The target is an HTH LytTR-type domain-containing protein from Flavipsychrobacter stenotrophus, or possibly one domain of it.

Target sequence: MTTGKESYKSRFLVKLGDRLIIISVADVAYVMADDKVVWLYTIDGKKHLIDDPLDELQKTLDPANFFRINRTYIAPLSSIDKIHNHFNGRLKISLKHCEDNDIFVSRARVGDFKKWLNK

The starting design, a helical minibinder of 92 residues: MKKLSKKDRKKMRRVIKMALKLIDKPDSKKLKKKLKKELKRLKKKRKKIKGNKILDDLIIVVEQLLYTKDKKYKKRLRRALKRIYKKLKKEQ

The site spans target strand residues K15, L16, D34, V37, W39, Y41, K47 and L49, and loop residues G17, D18, D35, K36, I50 and D51. All structures and binding effects here come from computation, not from experiment. Every swap is in the binder, and each mutant is built on and compared with the reference, the best design so far.

What follows from D57→Y, E63→R and R79→Q? In helix 3, binder D57 rests on target W39 and pairs with K47, while E63 grazes target G17. In helix 4, R79 lies against target K36.

The mutant ranks far worse. It has no reliable placement on the target, so contacts cannot show which swap is responsible.

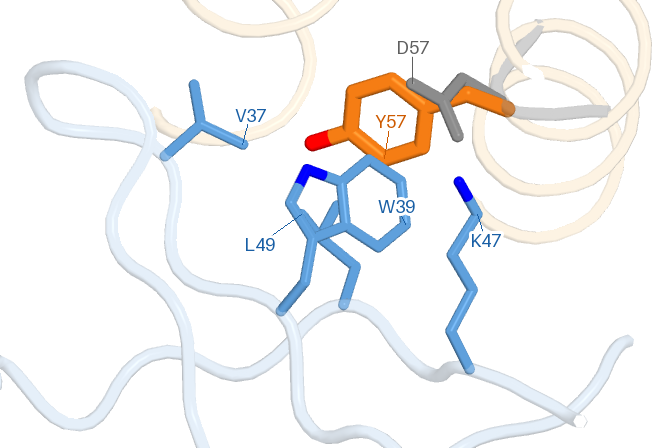
D57→Y overlaid on the reference pose, with the old side chain gray, the new one orange, and target V37, W39, K47 and L49 blue. Each close-up shows one of several predicted models, with close polar atoms joined by dashes; a bond that most other predictions lack is treated as absent in the text.

How does Q64→L fare, where the glutamine only brushes target K15 and L49?

It ranks about the same and is not kept. Leucine settles against both residues and binder D70 gains a salt bridge to target K15, without a clear predicted benefit.

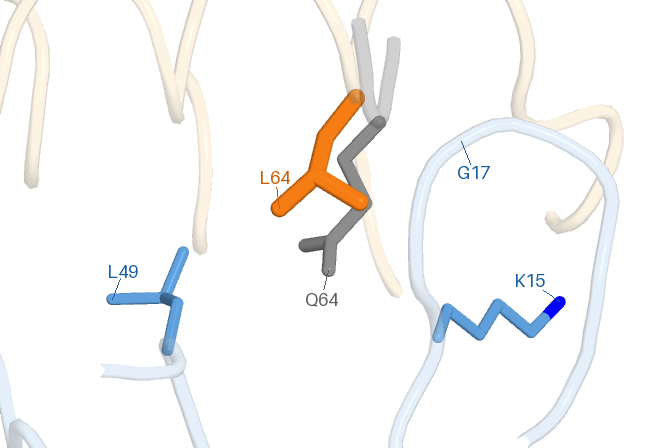
Q64→L beside target K15, G17 and L49.

What do Y73→E, R79→Q and R83→F do to helix 4's fit? Binder Y73 contacts target K15 and D51, R79 meets target K36, and R83 touches target V37 and pairs with D34.

The calculation strongly disfavors them. No dependable pose emerges, perhaps because an aromatic contact and a salt bridge are removed together.

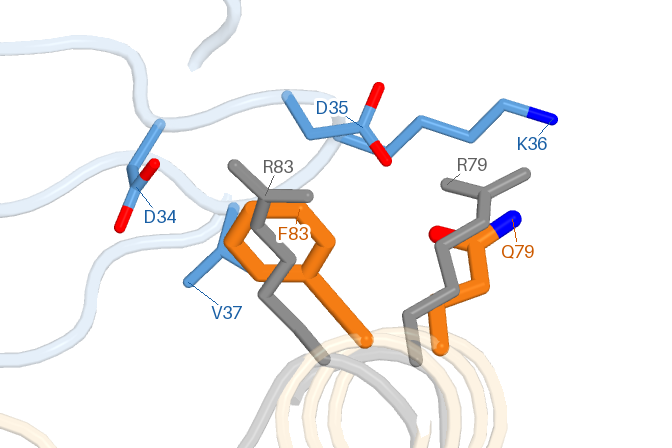
R83→F and R79→Q near target D34, D35, K36 and V37.

What about D57→S, Y67→H, D70→N and R76→M? Binder D57 meets target W39 and K47, Y67 covers target G17 and D18, D70 skims target K15, and R76 touches target L49 and pairs with D51.

This mutant ranks better and becomes the reference. S57 stays on target W39 and hydrogen-bonds to K47, binder H67 and N70 keep the earlier contacts, and M76 lies along target L49, I50 and D51. Methionine's flexible, nonpolar chain may suit that partly hydrophobic stretch, though no swap can be credited alone.

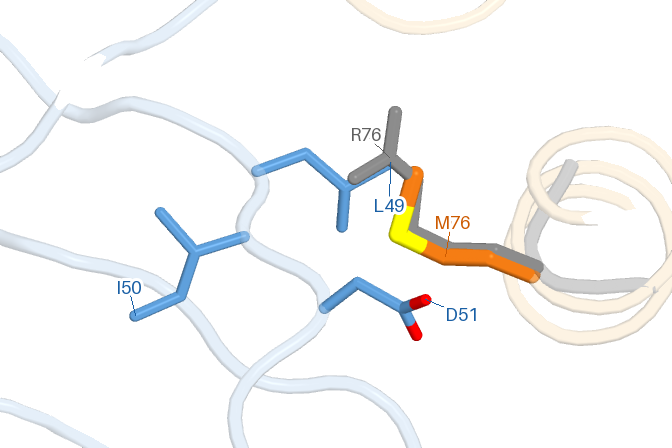
R76→M with target L49, I50 and D51.

Does R14→Y matter, at a helix 1 position with no lasting target contact?

It is expected to reduce affinity. Tyrosine makes no lasting contact either, so the interface does not explain the result.

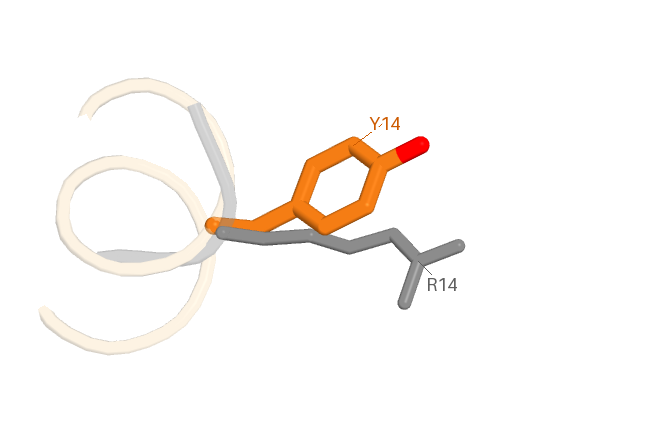
R14→Y, with no target residue near enough to draw.

How do S57→K, E63→Q, M76→K and R79→E compare? The old residues touch, respectively, target W39 and K47; G17; L49, I50 and D51; and K36.

Binding is predicted to be much weaker. The pose shifts, with K57 pairing with target D34 and D35, and K76 with target D51. These salt bridges apparently cannot offset losing the methionine's packing and binder R83's bridge to target D34.

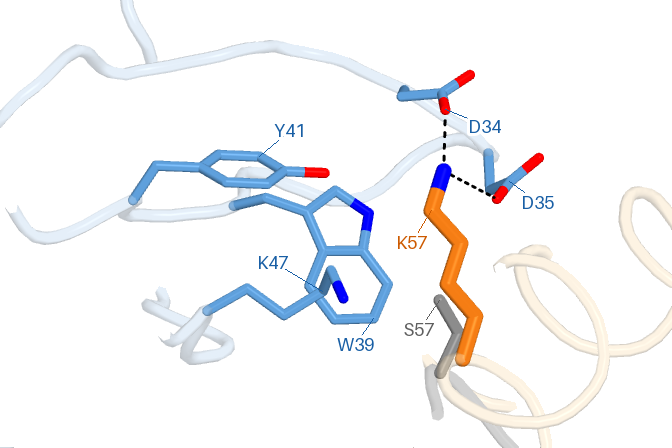
S57→K among target D34, D35, W39, Y41 and K47.

What is the effect of K53→S, K72→R and E91→M? Binder K53 has a backbone hydrogen bond with target K47 and a salt bridge to E99, while the other two lack stable target contacts.

The calculation favors this set, and all three enter the reference. S53 keeps the backbone bond and adds another hydrogen bond to target K47, and R72 pairs with target D51. Either gain could contribute, while M91 stays off the interface.

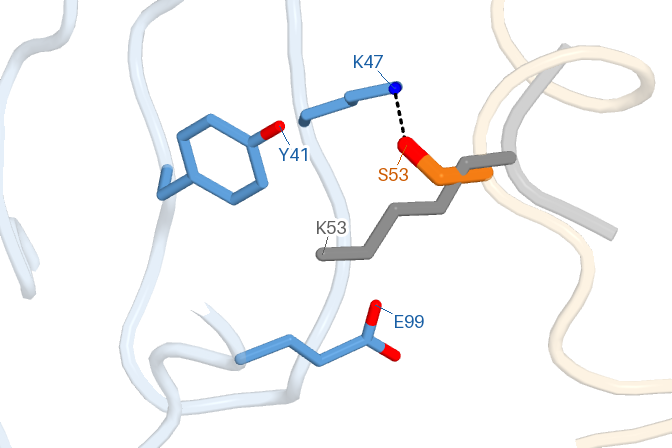
K53→S near target Y41, K47 and E99.

Where do H67→N, L77→M and R79→F rank? Binder H67 covers target G17 and D18, L77 grazes target L49, and R79 leans on target K36 and V37.

They rank far worse. N67 retains only target G17, F79 only target K36, and M77 adds nothing. Thinner coverage of the two loop regions is a plausible cause.

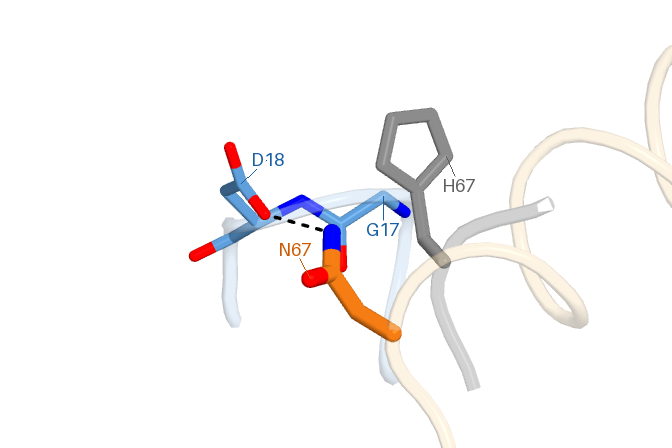
H67→N beside target G17 and D18.

What happens with I60→V, V61→A and Y73→D? Binder I60 sits on target W39 and K47, V61 brushes target W39 and L49, and Y73 rests on target K15.

These swaps are expected to hurt. V60 keeps its partners, but A61 only skims target L49, D73 hardly reaches target K15, and binder H67 leaves its target loop. The smaller side chains probably fill the interface less well.

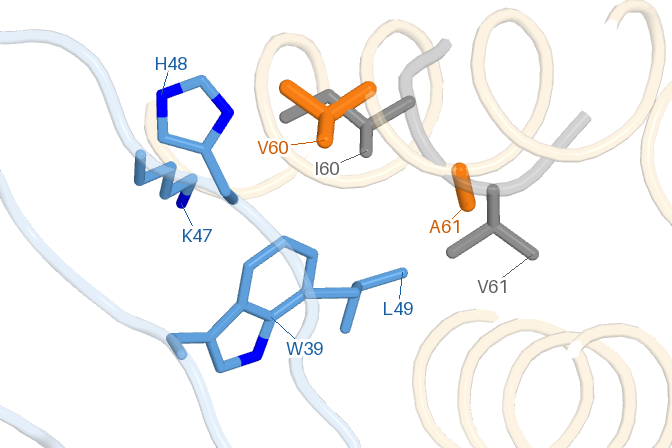
I60→V and V61→A with target W39, K47, H48 and L49.

How does the calculation treat D56→R, E63→N and R72→Y? Binder D56 grazes target K47, E63 touches target G17, and R72 pairs with target D51.

It disfavors them. R56 lies against target K47 and hydrogen-bonds to the G45 backbone, but N63 and Y72 hold no steady contact. Binder H67 also trades its loop packing for a backbone bond to target D18, and the losses seem to outweigh the gains.

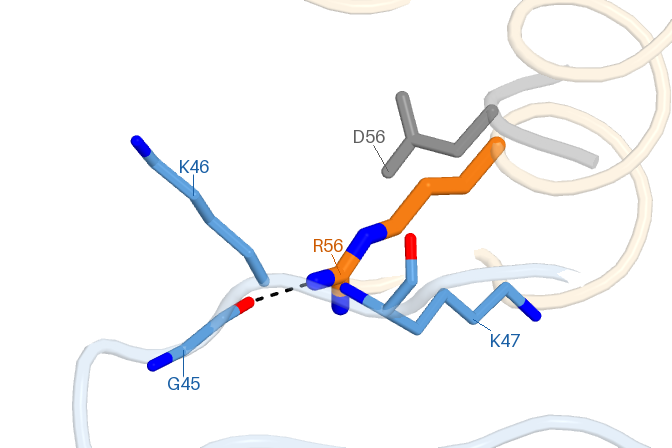
D56→R near target G45, K46 and K47.

What comes of I60→L, L77→D and R83→E? Binder I60 contacts target W39 and K47, L77 skims target L49, and R83 pairs with target D34.

Predicted affinity drops sharply. The binder docks differently, with L60 on target F87 and R90, D77 bonding to target N88 and R107, and E83 grazing target F87. Acids beside target L49 and D34 may make the original placement unfavorable.

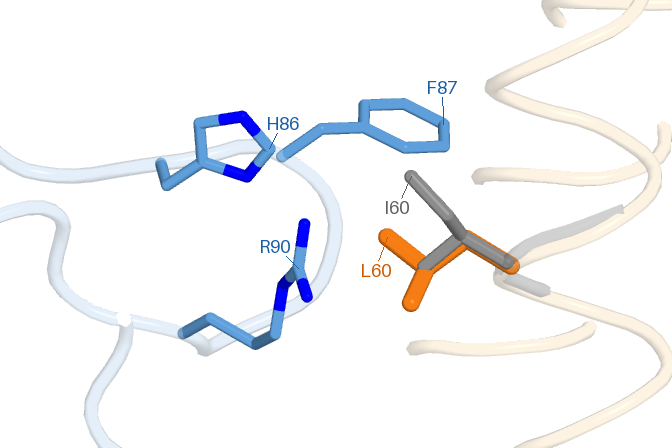
I60→L near target H86, F87 and R90, with the old binder overlaid on the new pose.

Do E63→D, Q64→R and K87→V change the ranking? Binder E63 touches target G17, Q64 hydrogen-bonds to the target K15 backbone, and K87 pairs with target D34.

The mutant ranks much worse. R64 rests on target L16, D63 loses contact, and V87 scarcely reaches target D34. Giving up both a hydrogen bond and a salt bridge is a likely cost.

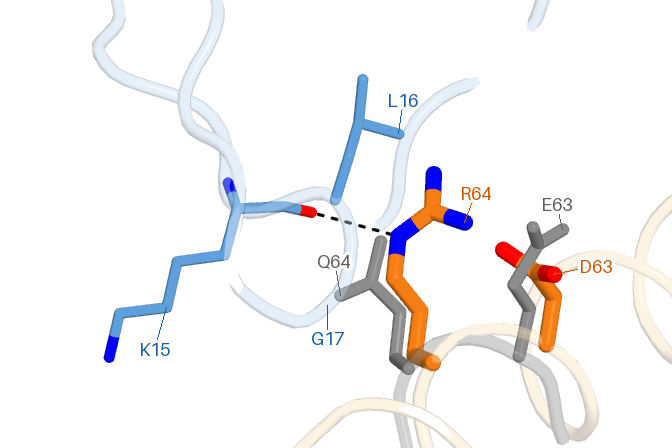
Q64→R and E63→D beside target K15, L16 and G17.

What is predicted for S53→W, Y73→S and K87→Y? Binder S53 bonds twice to target K47, Y73 lies on target K15, and K87 pairs with target D34.

Much weaker binding is expected. W53 keeps only the backbone bond, while S73 and Y87 hydrogen-bond to target K15 and D34, respectively. These may be poor substitutes for ring packing and charge pairing, and binder R72 also loses its bridge to target D51.

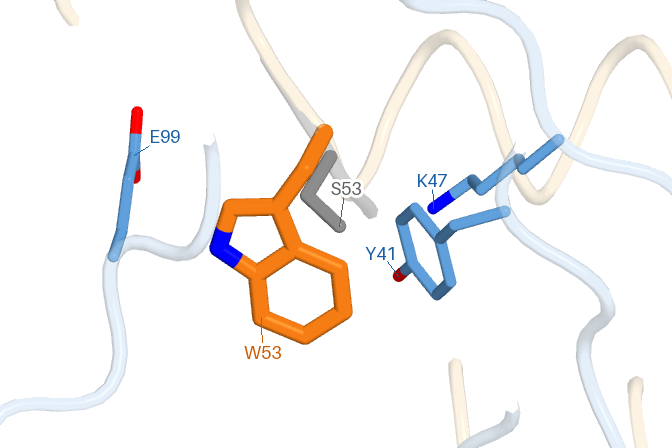
S53→W with target Y41, K47 and E99.

How do H67→Y, R72→M, R79→N and R83→Q fare? Binder H67 covers target G17 and D18, R79 meets target K36 and V37, and R72 and R83 pair with target D51 and D34.

They are heavily disfavored by the calculation. Y67 keeps only target G17, M72 disengages, and N79 makes just glancing contact. Although Q83 hydrogen-bonds to target D34 and W39, removing three arginines probably weakens attraction to the site's acids.

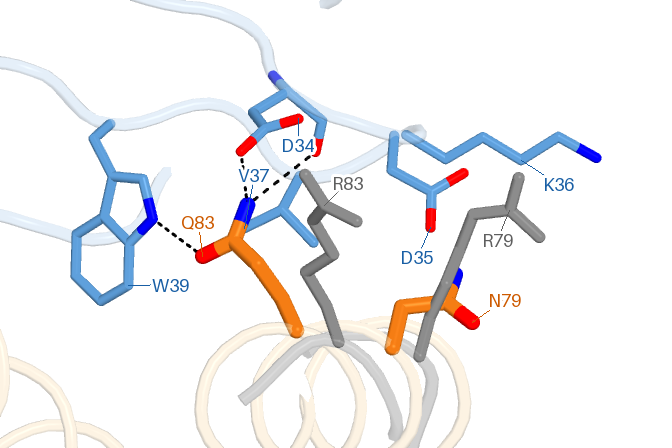
R83→Q and R79→N near target D34, D35, K36, V37 and W39.

What results from I60→V, N70→Q, R79→L and A80→S? Binder I60 sits on target W39 and K47, N70 brushes target K15, R79 touches target K36 and V37, and A80 also meets target V37.

The combination ranks far worse, and its pose is uncertain. Trimming I60 while placing a hydroxyl against target V37 might disturb the nonpolar packing.

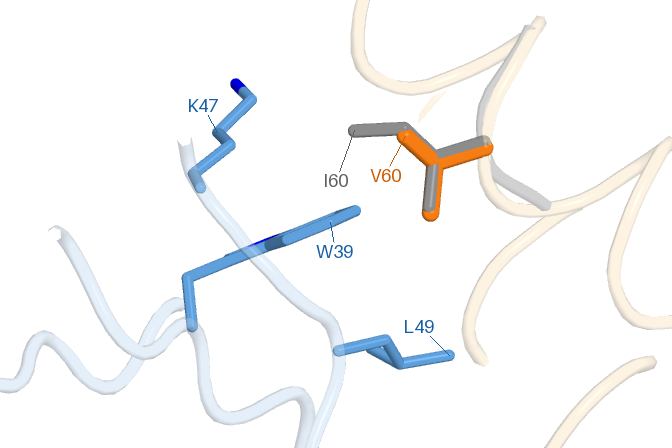
I60→V overlaid on the reference pose, with target W39, K47 and L49.

What does I60→E do alone, replacing the isoleucine on target W39 and K47?

It is expected to reduce affinity greatly. E60 touches target W39 and H48, and binder Q64 moves its hydrogen bond from the target K15 backbone to that of L49. The likely problem is a charge partly shielded from water where a hydrocarbon fits.

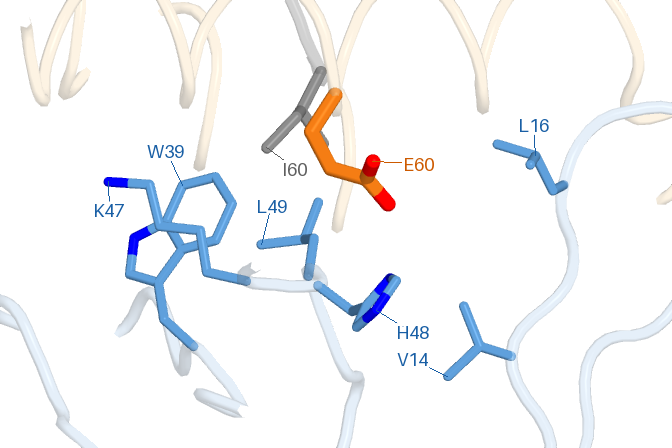
I60→E among target W39, K47, H48 and L49.

How does Q64→L fare in the current reference, where the glutamine hydrogen-bonds to the target K15 backbone?

The mutant is predicted to bind more tightly and becomes the reference. Leucine nestles against target K15 and L49, although binder R72 loses its bridge to target D51. Nonpolar packing plausibly helps, but since the same swap is neutral in the starting design, its value seems to depend on the surrounding residues.

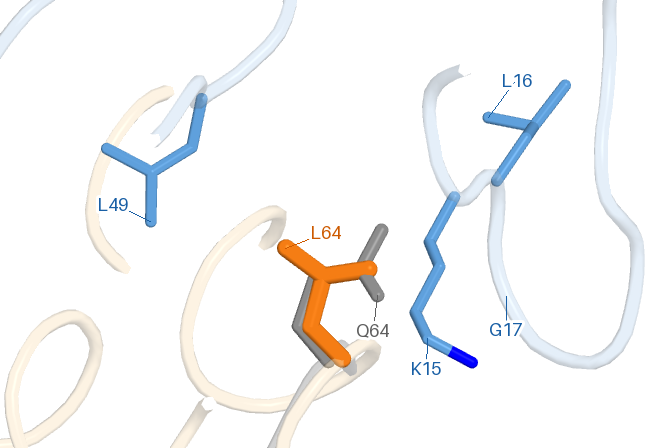
Q64→L with target K15, L16, G17 and L49.

What about S57→V, I60→N, H67→G and K87→M? Binder S57 and I60 both meet target W39 and K47, H67 covers target G17 and D18, and K87 pairs with target D34.

The set is expected to hurt badly. No trustworthy pose is found, possibly because several separate contact points change at once.

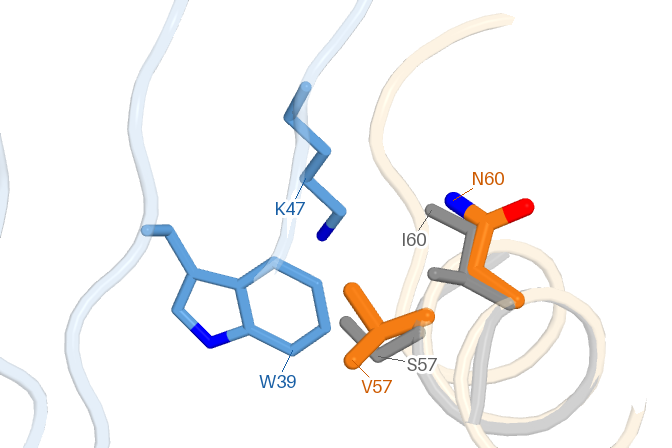
I60→N and S57→V overlaid on the reference pose, beside target W39 and K47.

Where do S53→N, S57→Y, M76→H and K87→N rank? Both serines hydrogen-bond to target K47, S57 also touches target W39, M76 lines target L49 through D51, and K87 pairs with target D34.

They rank far worse, with no reliable placement. Both mutants with tyrosine at binder position 57 share this result, which suggests crowding near target W39, though neither isolates it.

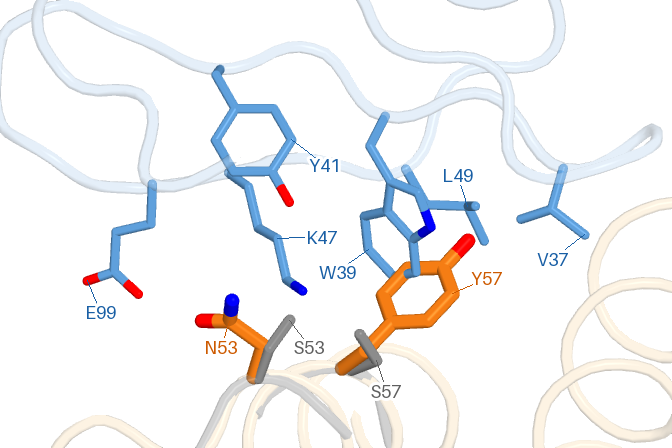
S57→Y and S53→N overlaid on the reference pose, near target W39, Y41, K47 and E99.

The best design overall carries K53→S, D57→S, Q64→L, Y67→H, D70→N, K72→R, R76→M and E91→M. It ranks far better than the start, and its interface is predicted with confidence.

Final sequence: MKKLSKKDRKKMRRVIKMALKLIDKPDSKKLKKKLKKELKRLKKKRKKIKGNSILDSLIIVVELLLHTKNKRYKKMLRRALKRIYKKLKKMQ

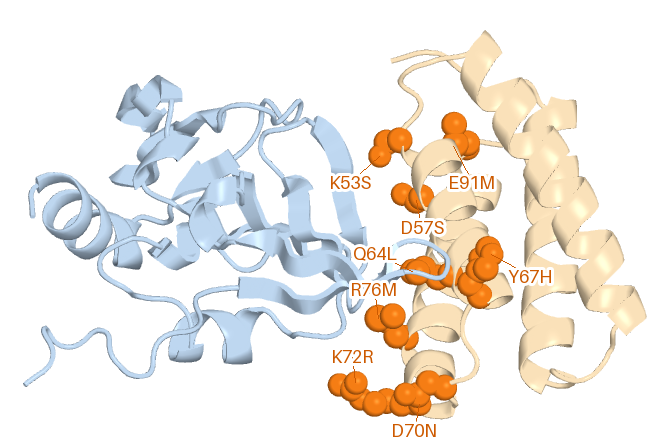
The final complex, with the target pale blue, the binder pale orange, and side chains that differ from the start as orange spheres.

The predictions favor a nonpolar center on binder helices 3 and 4: I60 on target W39 and K47, L64 on target K15 and L49, M76 along target L49 through D51, and a small A80 against target V37 and L49. Of these, only positions 60 and 64 are tested by single swaps.

Around that center, the favored binder has small hydrogen-bonding serines at 53 and 57 for target K47, histidine at 67 over target G17 and D18, and an aromatic Y73 on target K15. Long, positive side chains complete the interface, with R79 against target K36 and V37, and R83 and K87 pairing with target D34.

The clearest thing to avoid is an acid at binder position 60. Mutants with several swaps also argue, less directly, against bulky residues at 53 or 57, small ones at 73, and removing the positive side chains at 79, 83 and 87.